# Designing a nanobody against a Clostridium glycosyltransferase

The target is a glycosyltransferase family A protein from Clostridium.

Target sequence: MNYIEKALVSFICWNRAGLNARNLNALLKSTDDFELYIIDSNSSDDTWEFIKTLNDKRIKEIKKFDLNRGCAYAINYIMSKRKSNFFSFR

Starting nanobody, numbered sequentially along the chain: EVQLVESGGGLVQAGGSLRLSCAASGSNFEDSALRWYRQAPGKQRELVASILNEHTINYVDSVKGRFTISRDNAENTLYLQMNSLKPEDTAVYYCWDFDPNNGGKKYWGQGTQVTVSS

Predicted structure:
Amino acid sequence: MNYIEKALVSFICWNRAGLNARNLNALLKSTDDFELYIIDSNSSDDTWEFIKTLNDKRIKEIKKFDLNRGCAYAINYIMSKRKSNFFSFR
Amino acid sequence: EVQLVESGGGLVQAGGSLRLSCAASGSNFEDSALRWYRQAPGKQRELVASILNEHTINYVDSVKGRFTISRDNAENTLYLQMNSLKPEDTAVYYCWDFDPNNGGKKYWGQGTQVTVSS
Repeated sequence: MNYIEKALVSFICWNRAGLNARNLNALLKSTDDFELYIIDSNSSDDTWEFIKTLNDKRIKEIKKFDLNRGCAYAINYIMSKRKSNFFSFR
Repeated sequence: EVQLVESGGGLVQAGGSLRLSCAASGSNFEDSALRWYRQAPGKQRELVASILNEHTINYVDSVKGRFTISRDNAENTLYLQMNSLKPEDTAVYYCWDFDPNNGGKKYWGQGTQVTVSS
């Protein structure tokens, strides 16, 4: 039995709302099929406002942490949810 | 600077349709995240619909199936097609543009009145 594993994409962000918006727009336009986790590490700019309304069937979770716990924590959170052939860091 | 001008509001009977337009002037429309908000008398401004691109579109539950958001990047215009209108859709409708350049900037239109009579 052959499986085609979906790429796992993690988008981990802290502030830089403009950059986050540009990168997510590019990702959601250009990619075929993947599983996307979007983590906001407690941004204080408009990052959360932008990402919280995103709706795409490839988005598995949009999560805002109540503290900025760093990138390693966010990755470990995502790893506890899924195993994948692909990572993305912010 | 981005300027946003809404049009297409008016008075319509329940069950009717309206098409709102938001003309943008300035830069980088195709890179912007765009939204429609509305504010009914005595209520907080609320999200109605959002569009990032043709594949990334969101609606609040109360308008799903009745409203369609779209964008025309060649004309720098955001649209909201509103069908099967109800009296509870009565509000001032605002265009919202999030320009991702220079750290990201938000812009609001001045609003257009939609009144749905029963």

All structures and binding outcomes here are predictions from a modeled interface, not measurements.

## CDR contacts around target Arg22 to Lys29

What does H55D do at the edge of the interface? In the starting design, the first baseline, binder His55 in CDR2 only grazes target Leu28, Asn55 and Asp56. Predicted binding is sharply reduced, and the mutation is dropped. The variant cannot be placed reliably on the target, so its contacts are unknown. One possible cause is repulsion between the new carboxylate and target Asp56.

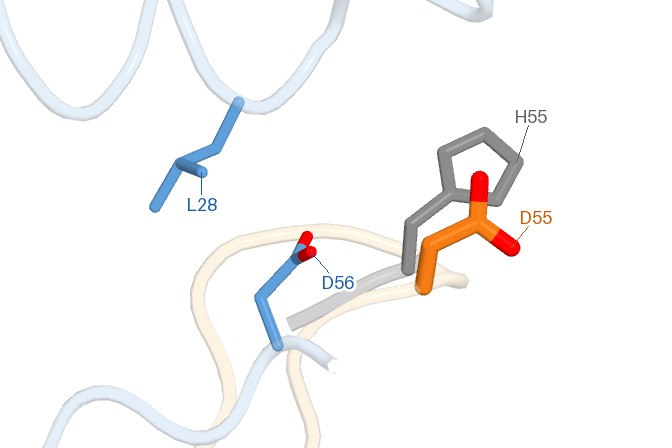
H55D beside target Leu28 and Asp56, with the old side chain in gray, the new one in orange and target residues in blue. Only one of the repeated predictions is pictured each time, with dashes for its possible hydrogen bonds; the discussion ignores those that don't recur across predictions.

How does the complex respond to N101A? Binder Asn101 in CDR3 hydrogen-bonds to target Arg22. The mutation is predicted to destabilize the complex severely, so the baseline stays. No dependable pose emerges. Alanine has no polar side chain to offer the arginine, which suggests that the starting design relies on this bond.

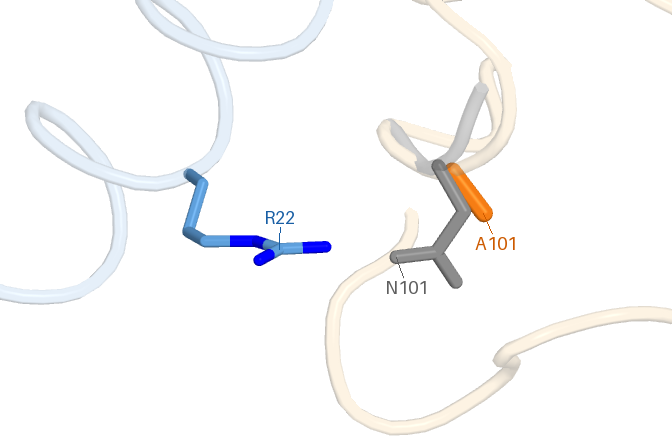
N101A shown with target Arg22.

What follows from N53F in CDR2? Binder Asn53 hydrogen-bonds to target Asn25 and rests against Lys29. Predicted binding is greatly reduced, and asparagine stays. The variant's position on the target is uncertain, but a phenyl ring cannot make the same hydrogen bond and may be too bulky beside this helix.

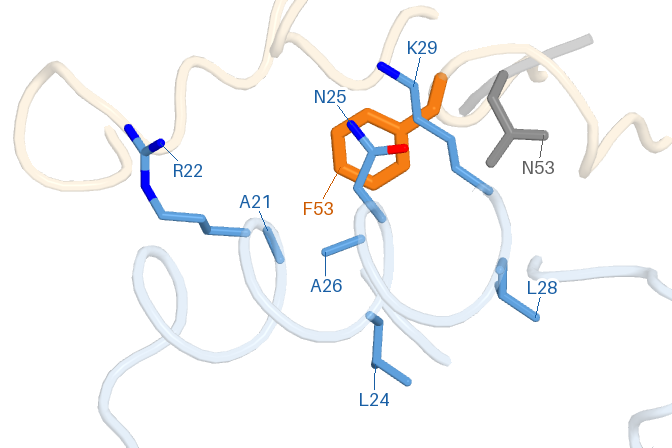
N53F laid onto the baseline pose, among target Ala21, Arg22, Leu24, Asn25, Ala26, Leu28 and Lys29.

What happens when D31N removes a charge from CDR1? Binder Asp31 forms a salt bridge with target Arg22. Predicted binding is essentially unchanged, and the baseline keeps aspartate. Asn31 only brushes target Arg22 and Phe50, and the pose shifts. Binder Arg35 trades hydrogen bonds to the backbone of target Glu49 and Phe50 for one to that of Thr53, and binder Ala33 leaves target Phe50. Meanwhile, binder Asn53 bonds to the backbone of target Asn25, and binder His55 meets target Lys29. These gains may offset the losses.

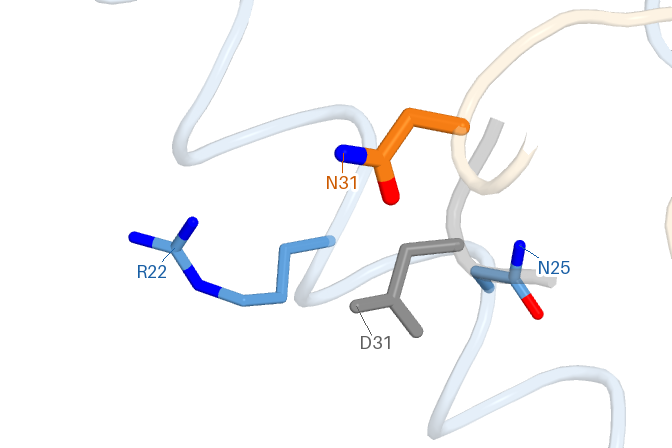
D31N shown with target Arg22 and Asn25.

How does N53Y+P100D fare? Binder Asn53 bonds to target Asn25 and touches Lys29, while binder Pro100 in CDR3 lies against target Gly18 and Arg22. The pair is predicted to destabilize the complex strongly and is discarded. With no reliable pose, neither mutation can be singled out. The earlier N53F result makes an aromatic ring at position 53 a suspect, but says nothing about aspartate at 100.

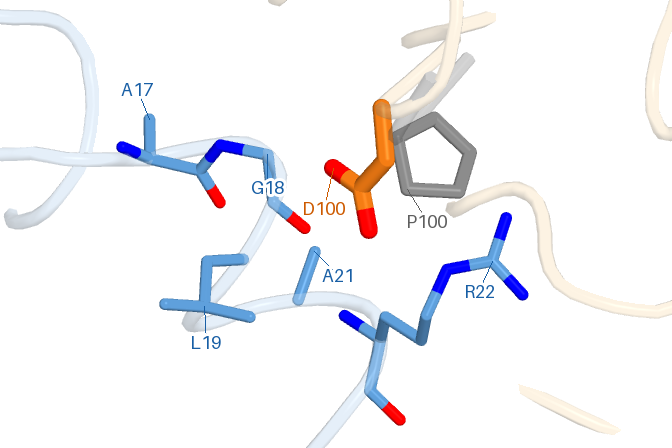
P100D laid onto the baseline pose, near target Ala17, Gly18, Leu19, Ala21 and Arg22.

What is the effect of P100F? Binder Pro100 sits against target Gly18 and Arg22, and its ring restricts the CDR3 backbone. Predicted binding is improved, and this variant becomes the baseline. Phe100 lies along target Ala21, Arg22 and Asn25. The gain may come from covering this face of the helix, from releasing proline's constraint on the loop, or from both.

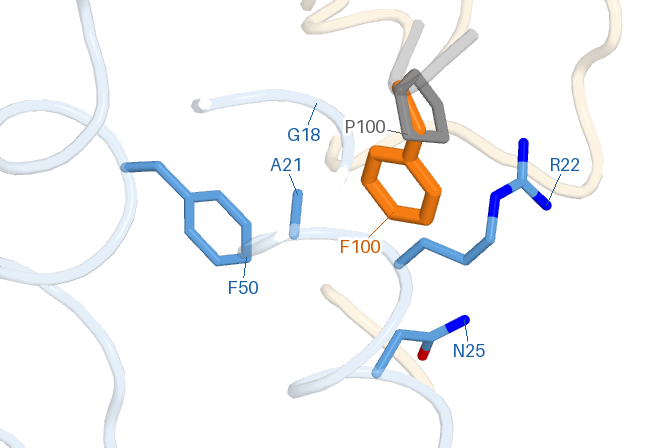
P100F shown with target Gly18, Ala21, Arg22, Asn25 and Phe50.

What does N101A do with Phe100 next door? Binder Asn101 still hydrogen-bonds to target Arg22. Predicted binding stays about the same, and the mutation is not adopted. Ala101 makes only glancing contact with the arginine. The same mutation was very costly beside Pro100, so Phe100 may anchor the loop well enough to make the bond dispensable. A mutation's effect can depend on its neighbors.

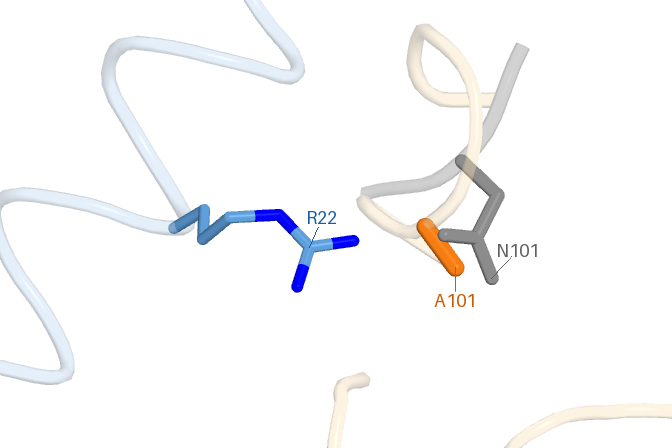
N101A and the nearby target Arg22.

What comes of I57S in CDR2? Binder Ile57 hydrogen-bonds through its backbone to target Asn55. The variant has reduced predicted binding and is set aside. Ser57 keeps that bond, so the contacts do not explain the loss. A larger hydrophobic side chain may help hold this part of the nanobody in shape.

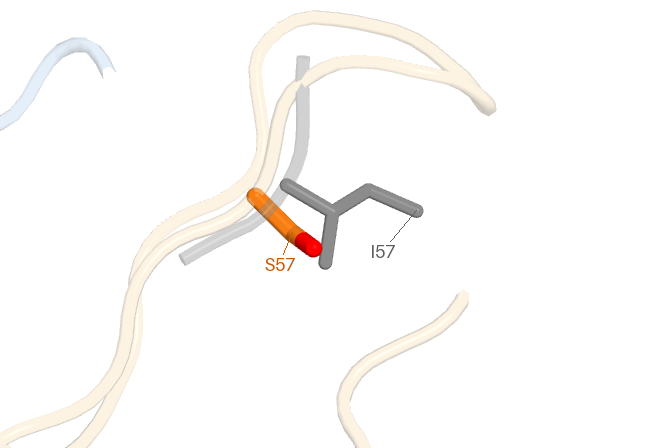
I57S, with no target residue close enough to be drawn.

How does D31G affect the interface? It removes the side chain that links binder Asp31 to target Arg22 through a salt bridge. The mutation is predicted to destabilize the complex, and Asp31 remains. Gly31 makes no lasting contact with the target. Since neutral asparagine was tolerated on the earlier baseline, lost charge may be only part of the reason. Glycine could also loosen CDR1.

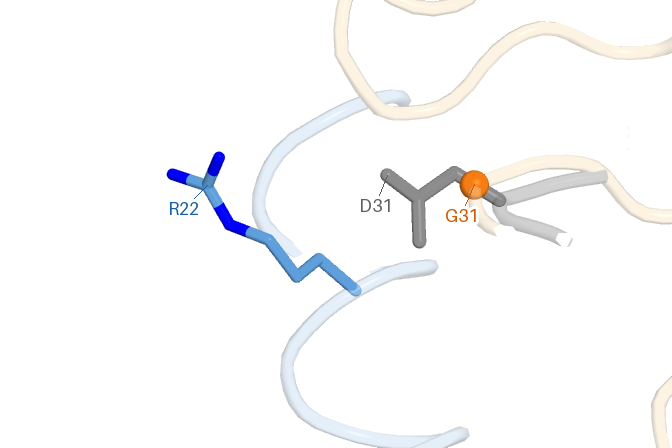
D31G shown with target Arg22.

What happens when F100Y adds a hydroxyl? Binder Phe100 rests on target Ala21, Arg22 and Asn25. Predicted binding is reduced, so phenylalanine stays. Tyr100 keeps those contacts, reaches target Gly18 and hydrogen-bonds to Asn25, so the contacts alone do not account for the result. Perhaps the new bond fails to repay the cost of taking the hydroxyl out of water.

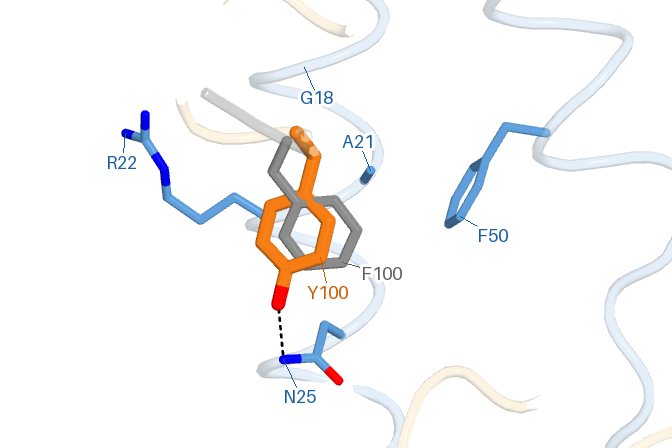
F100Y among target Gly18, Ala21, Arg22, Asn25 and Phe50.

How does the longer amide of N53Q compare? Binder Asn53 has a hydrogen bond to target Asn25 and leans on Lys29. The result is reduced predicted binding, and the baseline holds. Gln53 bonds to both the side chain and backbone of target Asn25 and presses against Asn25, Leu28 and Lys29. Despite these contacts, the longer chain may be strained or costly to immobilize. Together with the aromatic variants, this suggests a preference for a short polar residue.

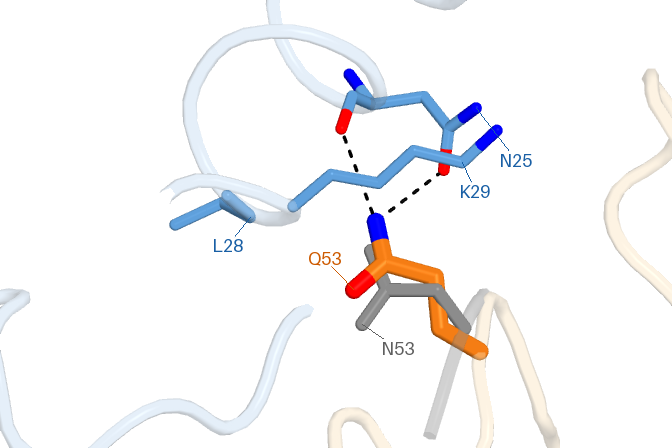
N53Q shown with target Asn25, Leu28 and Lys29.

What does F100T change? The ring of binder Phe100 spans target Ala21, Arg22 and Asn25. Predicted binding is roughly unchanged, and the baseline retains Phe100. Thr100 touches only target Ala21, and binder Phe98 loses target Ala17. Elsewhere, binder Asp31 gains a salt bridge to target Lys29, while target Leu28 gains packing from binder Leu52 and a bond to its backbone from binder Asn53. These contacts may compensate for the smaller side chain, and a large ring does not appear essential here.

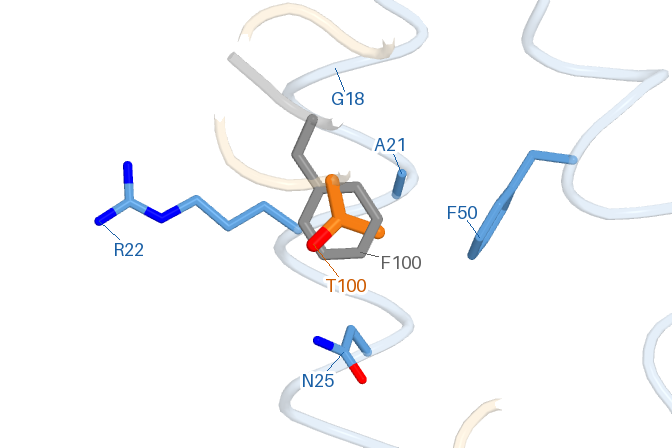
F100T beside target Gly18, Ala21, Arg22, Asn25 and Phe50.

## The center, around target Phe50

How does the interface respond to L52W? Binder Leu52 in CDR2 contacts target Asn25 and Phe50, which lie on different helices. Predicted binding falls steeply, and leucine is kept. Modeling gives no trustworthy arrangement for the variant. The likeliest reading is that tryptophan's large, rigid indole does not fit the space leucine occupies.

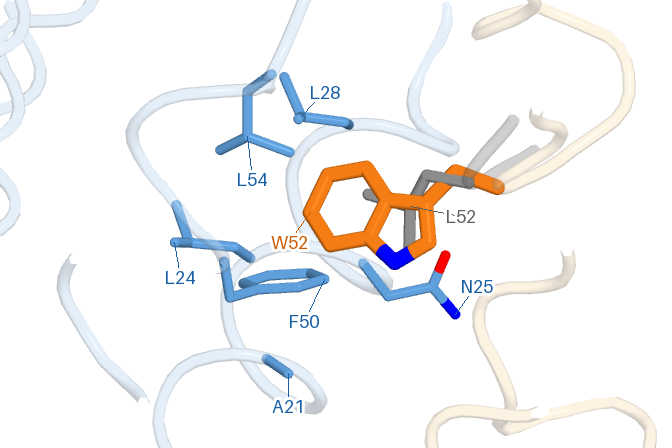
L52W among target Ala21, Leu24, Asn25, Leu28, Phe50 and Leu54.

What does A33Q do in CDR1? The methyl group of binder Ala33 sits against target Phe50. The mutation is predicted to stabilize the complex and joins P100F in the baseline. Gln33 still contacts target Phe50 and now hydrogen-bonds to its backbone. In CDR2, binder Leu52 reaches target Leu54, binder Thr56 bonds to target Asp56, and binder Ile57 adds a backbone-to-backbone bond with target Asn55. Binder Phe98 loses target Ala17. Glutamine's reach and polar tip probably help directly and may also seat CDR2 more closely.

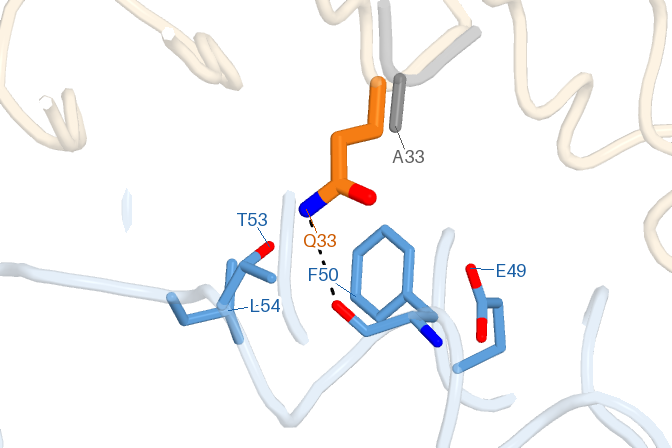
A33Q shown with target Glu49, Phe50, Thr53 and Leu54.

## Along target Glu49 to Asp56 and the rim

What is the result of I57L+G103T? Binder Ile57 uses its backbone to bond with target Asn55, and binder Gly103 in CDR3 just skims target Ala17 and Gly18. Predicted binding is improved, and both mutations enter the baseline. Leu57 preserves the backbone bonds, while Thr103 has no persistent target contact. Binder Asp31 gains a salt bridge to target Lys29, binder Asn101 swaps its hydrogen bond to target Arg22 for packing, and binder Leu52 loses target Leu54. The benefit may come indirectly through loop shape, and it cannot be assigned to either mutation alone.

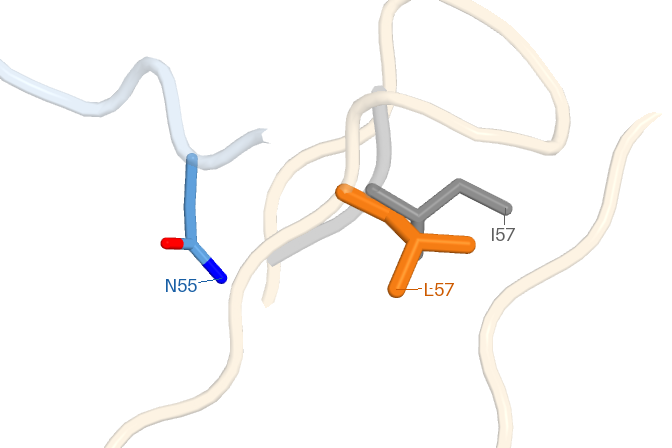
I57L shown with target Asn55.

How does S50L+W96N compare with this baseline? Binder Ser50 in CDR2 hydrogen-bonds to target Thr53, and binder Trp96 in CDR3 lies against target Glu49. Predicted binding is heavily reduced, and neither mutation is kept. No convincing pose is found. Leucine lacks serine's hydroxyl and asparagine lacks tryptophan's broad surface, so either change, or both, could be responsible.

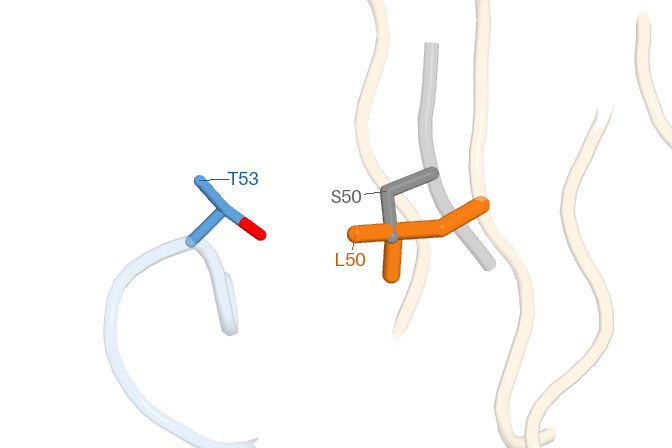
S50L shown with target Thr53.

What happens with E30R+S50Y? Binder Glu30 in CDR1 makes faint contact with target Lys29, and binder Ser50 bonds to target Thr53. The pair is predicted to destabilize the complex greatly, leaving the baseline as it was. The new contacts cannot be modeled with confidence. Arginine might repel target Lys29, and tyrosine might crowd target Thr53. Both variants that enlarge Ser50 fare poorly, though neither tests that change alone.

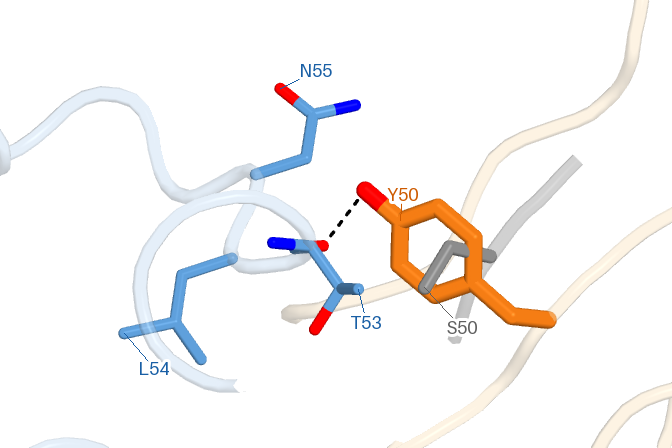
S50Y beside target Thr53, Leu54 and Asn55.

## The whole interface

The best design carries A33Q+I57L+P100F+G103T. Its predicted binding is greatly improved over the start, and its interface is modeled with confidence.

Final nanobody: EVQLVESGGGLVQAGGSLRLSCAASGSNFEDSQLRWYRQAPGKQRELVASILNEHTLNYVDSVKGRFTISRDNAENTLYLQMNSLKPEDTAVYYCWDFDFNNTGKKYWGQGTQVTVSS

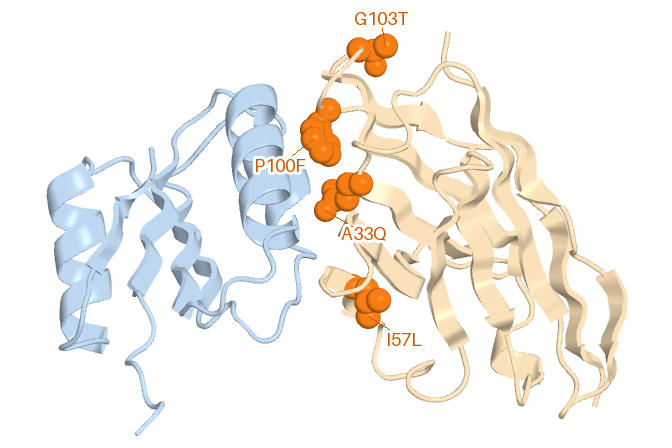
The final complex, with the target in pale blue, the binder in pale orange and the side chains that differ from the start as orange spheres.

The predictions favor a binder that surrounds target Phe50 with hydrophobic side chains, here Leu52, Phe98 and Phe100, and reaches its backbone with the amide of Gln33. Binder Phe100 also covers target Ala21, Arg22 and Asn25, although threonine does about as well at that position.

Around this center, they favor matched polar groups. Binder Asp31 pairs with target Lys29, binder Arg35 with target Glu49, and binder Lys106 with target Asp46, while binder Trp96 rests on target Glu49. The short amide of binder Asn53 bonds to the backbone of target Leu28. Binder Ser50, Thr56 and Asn58, with the backbone of Leu57, hydrogen-bond along the target loop from Thr53 to Asp56. Binder position 57 appears to prefer a hydrophobic side chain, and position 101 tolerates alanine once Phe100 is present.

The predictions argue against larger residues at binder position 53, tryptophan at 52, aspartate at 55, serine at 57, glycine at 31 and tyrosine at 100. Bulk at position 50 is also suspect, though only on evidence from paired mutations. They favor side chains that fit the available space, since extra contacts alone do not reliably improve predicted binding.